# Nanobody swaps against the galactitol-specific IIB component

A phenylalanine near the end of the target's last helix marked this site, with an asparagine beside it and the end of another helix close by. The target was the galactitol-specific IIB component of a gammaproteobacterial phosphotransferase system, and the binder was a nanobody.

Target sequence: MKIMAVCGHGIGSSFMMEMNIKKALAKIGVDAEVGHTDLASVTPTDADVFVMAKDIAGSCTIDPDKIIVVKNIISVGEFEEKLTAYFNRA

Starting nanobody: EVQLVESGGGLVQAGESLRLSCAASGSTSGIALMGWYRQPPGKQREGVAAIFAGGMTFYAESVKGRFAISKANAKNTVYLQMNSLRPEDTAVYYCKVYQSGDNYWGQGTQVTVSS

In silico complex, binder last:
Amino acid sequence: MKIMAVCGHGIGSSFMMEMNIKKALAKIGVDAEVGHTDLASVTPTDADVFVMAKDIAGSCTIDPDKIIVVKNIISVGEFEEKLTAYFNRA
Amino acid sequence: EVQLVESGGGLVQAGESLRLSCAASGSTSGIALMGWYRQPPGKQREGVAAIFAGGMTFYAESVKGRFAISKANAKNTVYLQMNSLRPEDTAVYYCKVYQSGDNYWGQGTQVTVSS
């Protein structure tokens, strides 16, 4: 399982999202590969799941079923909530 | 608050199997994930396997193909089937639940695999 943080606001924001995803996964107890990229570079085959802010999701052609939308990229708690909900969709 | 009780640990020979059980009781509503961790002698606790309420499973690479996590028909009980046991699997095995943003741990059950 590979998870990709996607950002359109420069490399620093995608790094922060990647770190927060890793923190959330560690707390939940999920072992998954995490990376980061920007909207200009991302392709649908880069990962199994893509995590991005709402404004980025509106500009993206990736399958919506593979997208997790977050509102506050600095909130580890939001990443925990959204990742947990995604993995429980079965 | 949720309470966890592990059972099924013991002493076995390399190549044998054991089945661990973890029963959750108390305030069990909203458990999102149940899983197993282990702490080998003199080492840090490490993740072994986890199962989400929706059925998705995750395994540590070192146990893939040998260990299987499952849930009972009755909600709130998780099992770990441990096959082809090796001496390096010797550890205290802990059950864990992730519920409403918090983690809750069992007391642990000892598994010892002799050569």

All structures and changes in binding were computed, and none was measured. Numbering runs sequentially along each chain, without an antibody scheme. Each mutant was built on the running best, initially the starting nanobody, and compared with it.

## A50R/A53N

In CDR2, A50 grazed target G29, and the backbone of A53 hydrogen-bonded to target N88. Our guess from the prediction was that A50R/A53N weakened binding. The mutant had no reliable pose and was dropped. Arginine may have been too long for a spot so near the target's backbone, though either swap could have been responsible.

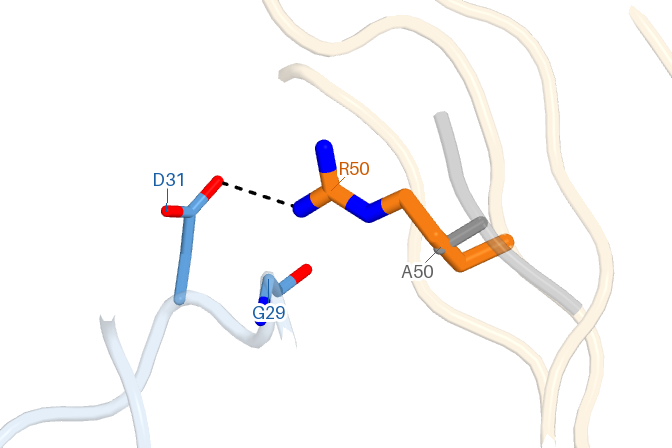
A50R near target G29 and D31, with the old side chain gray, the new one orange and target residues blue. Dashes in these pictures mark polar contacts in a single prediction; the discussion ignores those that don't recur across predictions.

## L33R/Y98F

L33 in CDR1 lightly touched target I28, G29 and V30, while Y98 in CDR3 rested on target I28 and hydrogen-bonded to target E80. With L33R/Y98F, predicted binding was far poorer, and no trustworthy pose emerged. Arginine brought a charge to a nonpolar patch, a plausible cost, and phenylalanine lacked the hydroxyl that had reached E80. Neither swap was kept.

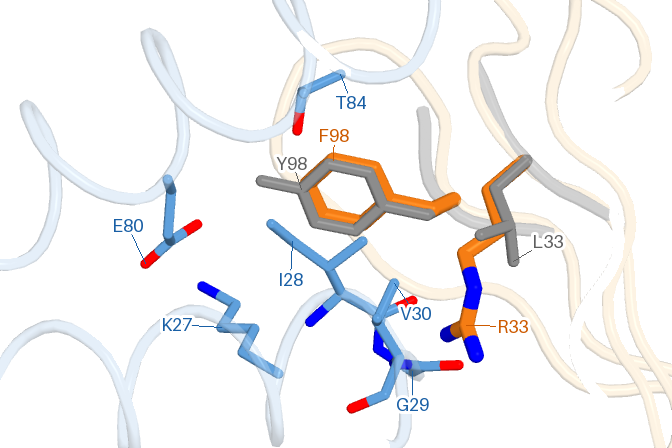
L33R/Y98F laid onto the earlier pose, near target I28, V30 and E80.

## A32S/M56V

A32 in CDR1 brushed target T84 and N88, and M56 in CDR2 lay against target F87. After A32S/M56V, the modelled complex held about as well as before. S32 hydrogen-bonded to target N88 through its backbone, and V56 still packed on F87. A shorter hydrophobic side chain apparently sufficed at 56, but the running best stayed as it was.

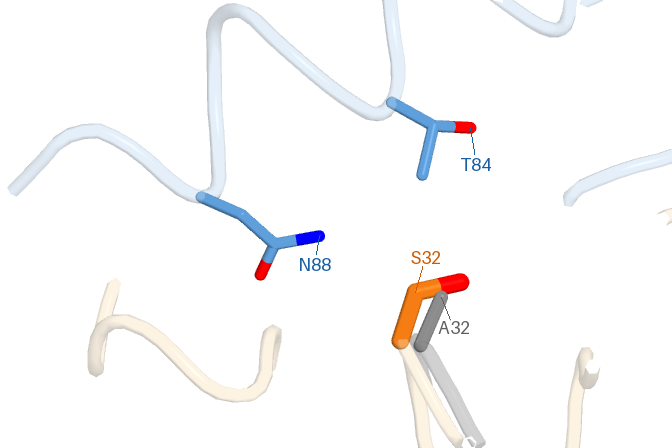
A32S beside target T84 and N88.

## F52E/G54E

F52 in CDR2 nestled among target I28, V30, F87 and N88, and the backbone of G54 hydrogen-bonded to target N88. The prediction was that F52E/G54E greatly weakened binding. The mutant found no dependable pose and was set aside. Trading a ring for a carboxylate probably spoiled the hydrophobic center of the interface, and the acid at 54 may have added to the loss.

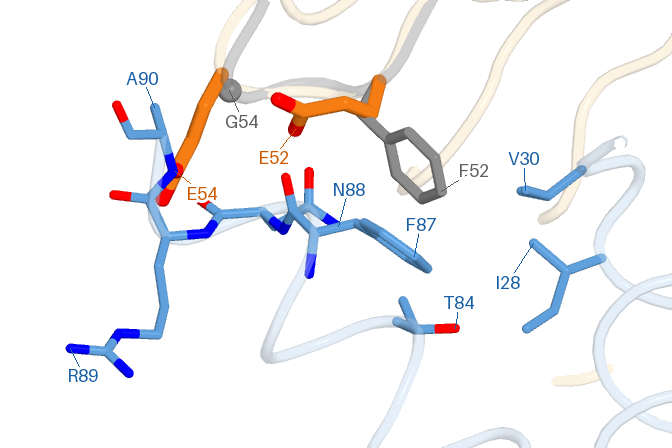
F52E/G54E overlaid on the earlier pose, near target I28, V30, F87 and N88.

## A50G/F52Y

A50 skimmed target G29, next to the patch that F52 covered at target I28, V30, F87 and N88. With A50G/F52Y, binding was expected to be much poorer. The pose was uncertain, and the mutant was discarded. Tyrosine's hydroxyl may have lacked room or a partner in that patch, or glycine may have loosened the strand leading into CDR2.

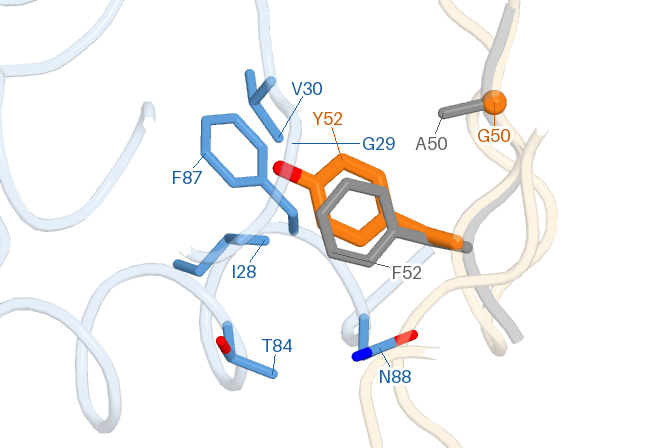
A50G/F52Y placed on the earlier pose, near target G29, V30 and F87.

## F58H/N103W

F58 in CDR2 packed against target V30 and F87, and N103 in CDR3 hydrogen-bonded to the backbone of target K27. Owing to F58H/N103W, the predicted complex weakened sharply, with no convincing pose. Histidine offered a smaller, more polar ring to a hydrophobic surface, while tryptophan was unlikely to reproduce asparagine's bond. Either could explain the loss, and neither was retained.

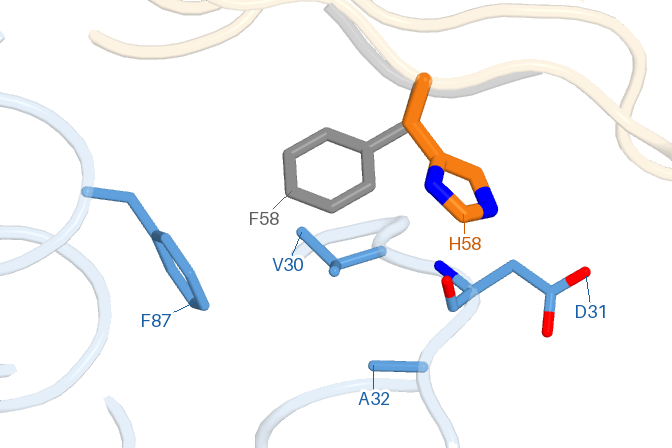
F58H superimposed on the earlier pose, near target V30, D31 and F87.

## L33I/G54S

L33 made only glancing contact with target I28, G29 and V30, and G54 reached target N88 through its backbone. Our reading of the prediction was that L33I/G54S strengthened binding, and this mutant became the running best.

I33 packed against target I28 and T84. S54 kept the backbone bond to target N88, leaned on that residue and hydrogen-bonded to the backbone of target F87. Elsewhere, the backbone of A32 bonded to target N88 and K96 reached the backbone of target K27, while F52 lost touch with target I28. Isoleucine's branching probably fitted the surface better, and serine's hydroxyl seemed well placed at the helix end, but their contributions were not separated.

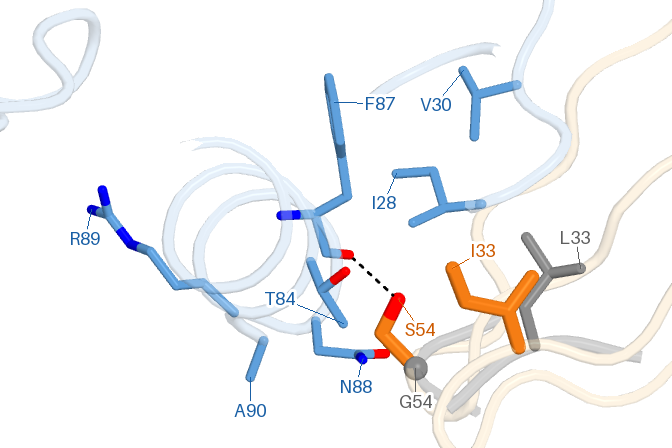
L33I/G54S beside target I28, T84, F87 and N88.

## A50S/S54D

A50 had sat at the fringe of target G29, and S54 hydrogen-bonded to target N88 and the backbone of target F87. With A50S/S54D, predicted binding was far poorer, and the mutant, lacking a credible pose, was dropped. The end of a helix exposes carbonyl oxygens, which can accept a bond from serine but tend to repel aspartate. A cost from A50S could not be excluded.

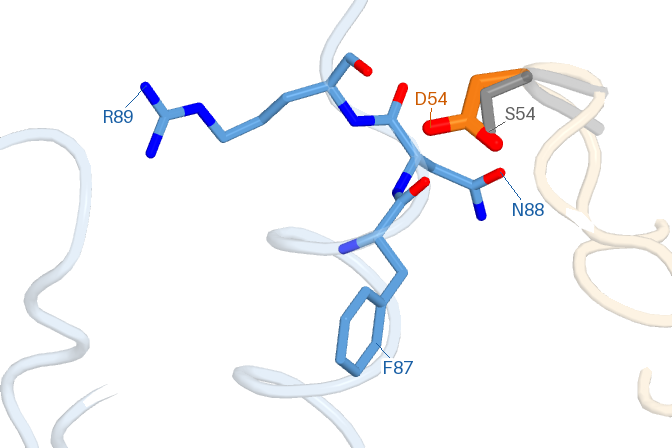
S54D laid onto the earlier pose, near target F87, N88 and R89.

## S54D/G101N

S54 engaged target F87 and N88, while the backbone of G101 in CDR3 hydrogen-bonded to target K27. Owing to S54D/G101N, the modelled complex weakened greatly. Again no pose was reliable, and the running best stood. A second loss with S54D strengthened the suspicion against an acid there, although replacing a flexible glycine could also have distorted CDR3.

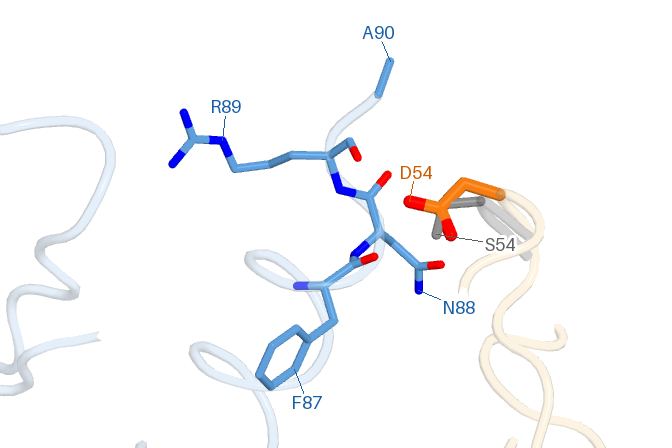
S54D overlaid on the earlier pose, near target F87, N88, R89 and A90.

## A53L/S54R

A53 and S54 both bonded to target N88 through their backbones, and S54 also reached the backbone of target F87. The expected effect of A53L/S54R was weaker binding, so it was not kept. Both backbone bonds survived, and R54 packed on target N88 and bonded to its backbone, but the bond to F87 disappeared. Arginine's reach seemed a poor substitute for serine's close fit, though leucine may have contributed.

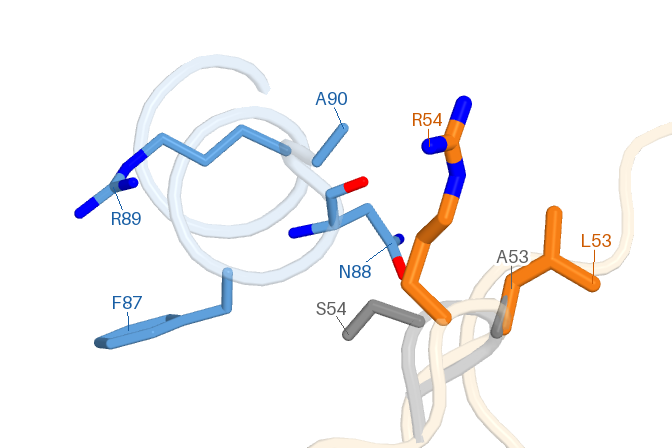
A53L/S54R beside target F87, N88 and R89.

## K96E/Y98F

K96 in CDR3 hydrogen-bonded to the backbones of target K27 and I28, and Y98 touched target I28 and bonded to target E80. With K96E/Y98F, binding was likely to be much poorer, and no firm pose was predicted. Lysine suited the carbonyls at the end of this helix, whereas glutamate could not donate bonds to them and was probably repelled. Y98F also removed the hydroxyl, and both swaps were dropped.

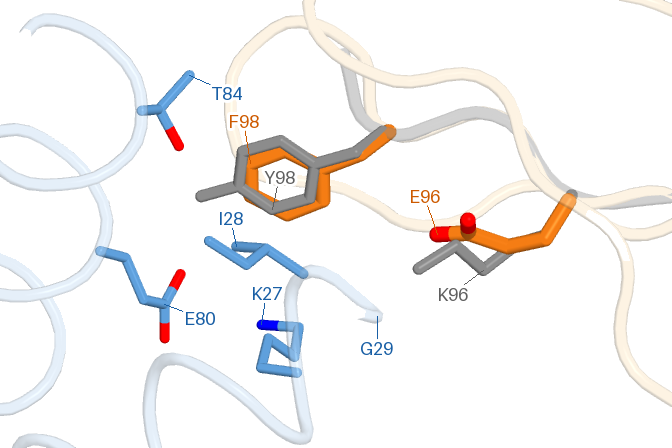
K96E/Y98F placed on the earlier pose, near target K27, I28 and E80.

## F52L/Y98I

F52 covered target V30, F87 and N88, while Y98 bridged target I28 and E80. After F52L/Y98I, the computed complex was far weaker, had no dependable pose and was set aside. Both replacements were hydrophobic, which suggested that the breadth of a ring mattered at one or both positions, or that the bond to E80 did.

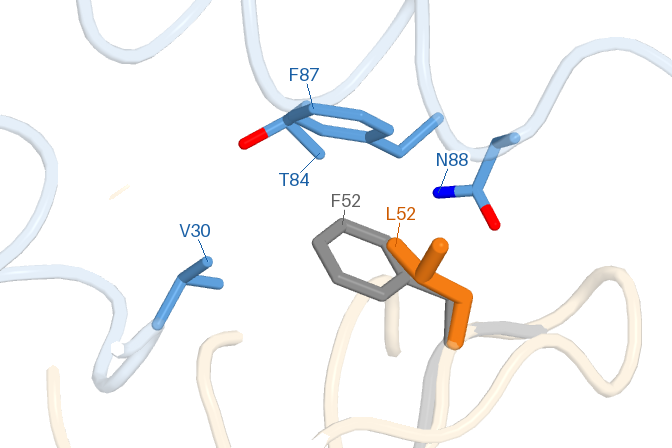
F52L superimposed on the earlier pose, near target V30, F87 and N88.

## A53R/S54N

A53 held target N88 by a backbone bond, and S54 bonded to target F87 and N88. Our guess from the prediction was that A53R/S54N weakened binding greatly, and it was not carried forward. R53 kept its backbone bond. N54 packed on target N88 and bonded to the backbones of target F87 and R89, but both it and the binder's A32 lost their backbone bonds to N88. The larger amide may have pushed the loops out of register, although these contacts only partly explained so large a drop.

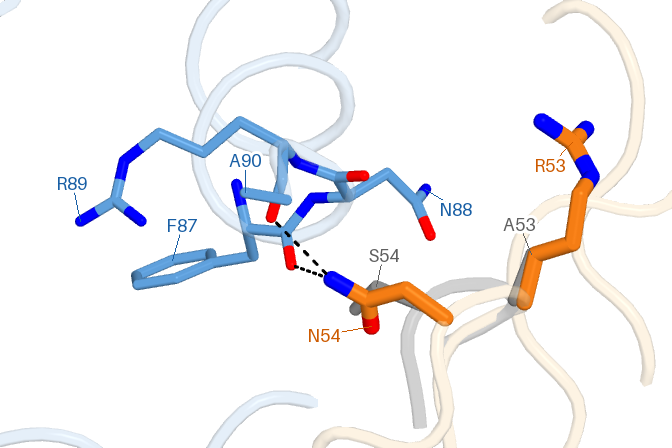
A53R/S54N beside target F87, N88 and R89.

## F58Y/K96P

In the running best, F58 packed against target M1, V30 and F87, and K96 bonded to the backbones of target K27 and I28. With F58Y/K96P, predicted binding was far poorer, and the mutant was discarded without a trustworthy pose. Proline removed the amine and probably disturbed the strand at the base of CDR3. That obscured any effect of the added hydroxyl at 58.

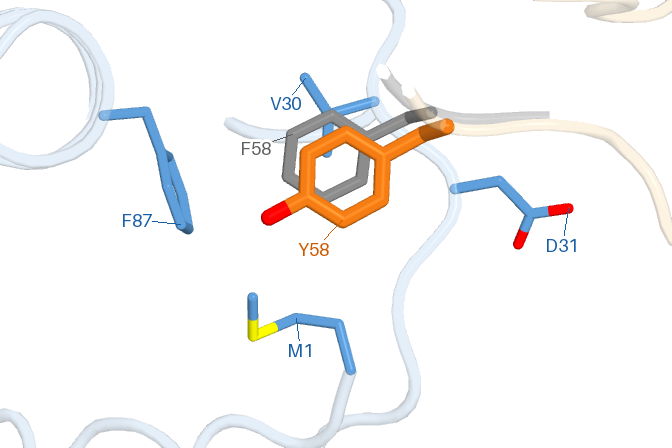
F58Y laid onto the earlier pose, near target M1, V30 and F87.

## A53K/S100R

The backbone of A53 bonded to target N88, while S100 in CDR3 had no lasting contact with the target. Owing to A53K/S100R, the predicted complex strengthened, and this mutant became the running best. K53 kept the same backbone bond, and R100 made no steady contact either, so the contacts did not explain the gain. Added positive charge might have suited this mildly acidic target, but arginine at 53 had appeared in a much weaker mutant.

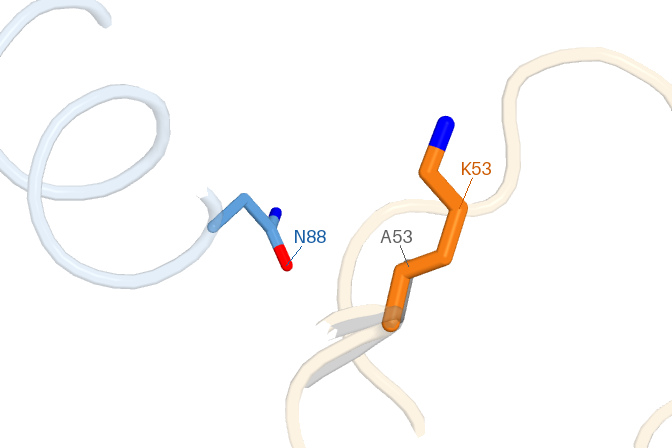
A53K beside target N88.

## S54F/Y98F

S54 hydrogen-bonded to target F87 and N88, and Y98 lay on target I28 and bonded to target E80. The prediction was that S54F/Y98F weakened binding, so the running best was unchanged. F54 packed on target N88, R89 and A90, F98 on target K27 and I28, and K53 on target N88. The extra packing apparently failed to repay the hydrogen bonds lost at 54 and 98. A pose survived, however, hinting that Y98F alone had not caused the earlier collapses.

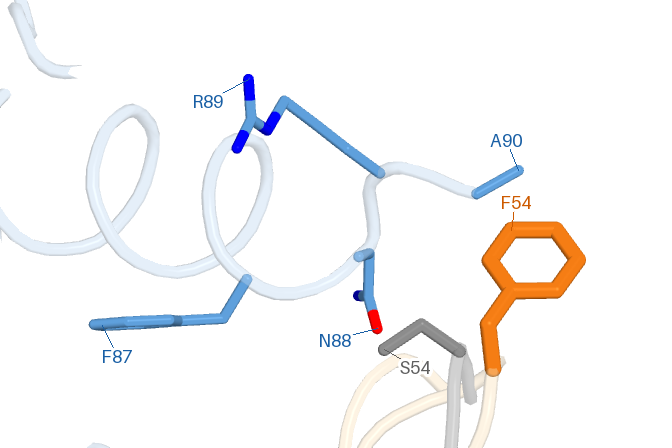
S54F beside target F87, N88, R89 and A90.

## F58W/N103S

F58 rested on target M1, V30 and F87, and N103 bonded to the backbone of target K27. With F58W/N103S, binding was expected to be far poorer, and the mutant was dropped. W58 kept target V30 and both packed on target D31 and bonded to its backbone, but left M1 and F87. S103 only grazed target K27, K96 lost its bond to target I28, and G101 lost its bond to target K27. The larger ring may have shifted the binder, or serine may have been too short to hold CDR3 in place.

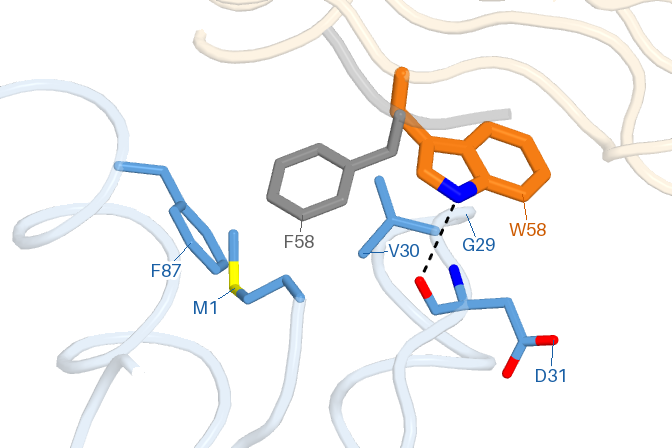
F58W beside target M1, V30, D31 and F87.

## The overall best design

The best design carried L33I/A53K/G54S/S100R. It was predicted to bind far better than the starting nanobody, with moderate confidence in the modelled interface.

Final nanobody: EVQLVESGGGLVQAGESLRLSCAASGSTSGIAIMGWYRQPPGKQREGVAAIFKSGMTFYAESVKGRFAISKANAKNTVYLQMNSLRPEDTAVYYCKVYQRGDNYWGQGTQVTVSS

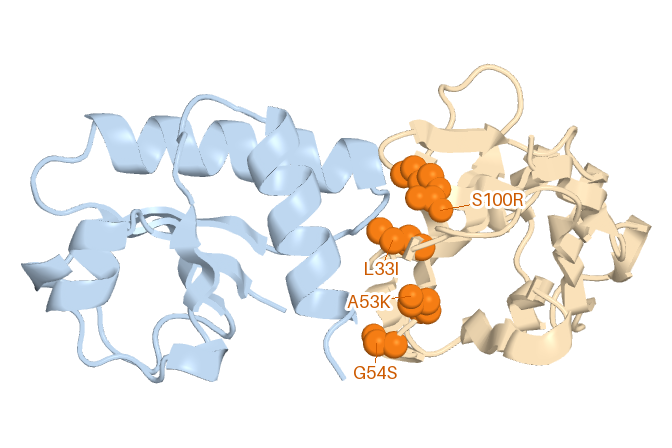
The final complex, with the target pale blue, the binder pale orange and side chains that differ from the start as orange spheres.

## What the target wants from a binder

The predictions favored a hydrophobic center flanked by hydrogen bonds to two helix ends, although every swap came paired, so individual preferences remained inferences. F52 and F58 covered target V30 and F87, and every mutant that replaced either ring was predicted to bind far worse. Isoleucine at 33 fitted target I28 and T84, while 56 accepted methionine or valine against target F87.

Around target F87 and N88, the predictions favored a small serine at 54, supported by backbone bonds from 32, 53 and 54. At target K27 and I28, they favored the donors K96 and N103 together with G101, and tyrosine at 98 to reach target E80. K53 and R100 were favored as a pair, for reasons that stayed unclear.

The changes to avoid, on these predictions, were acids or larger side chains at 54, charge at 33 or 52, loss of the lysine at 96, and departures from alanine at 50.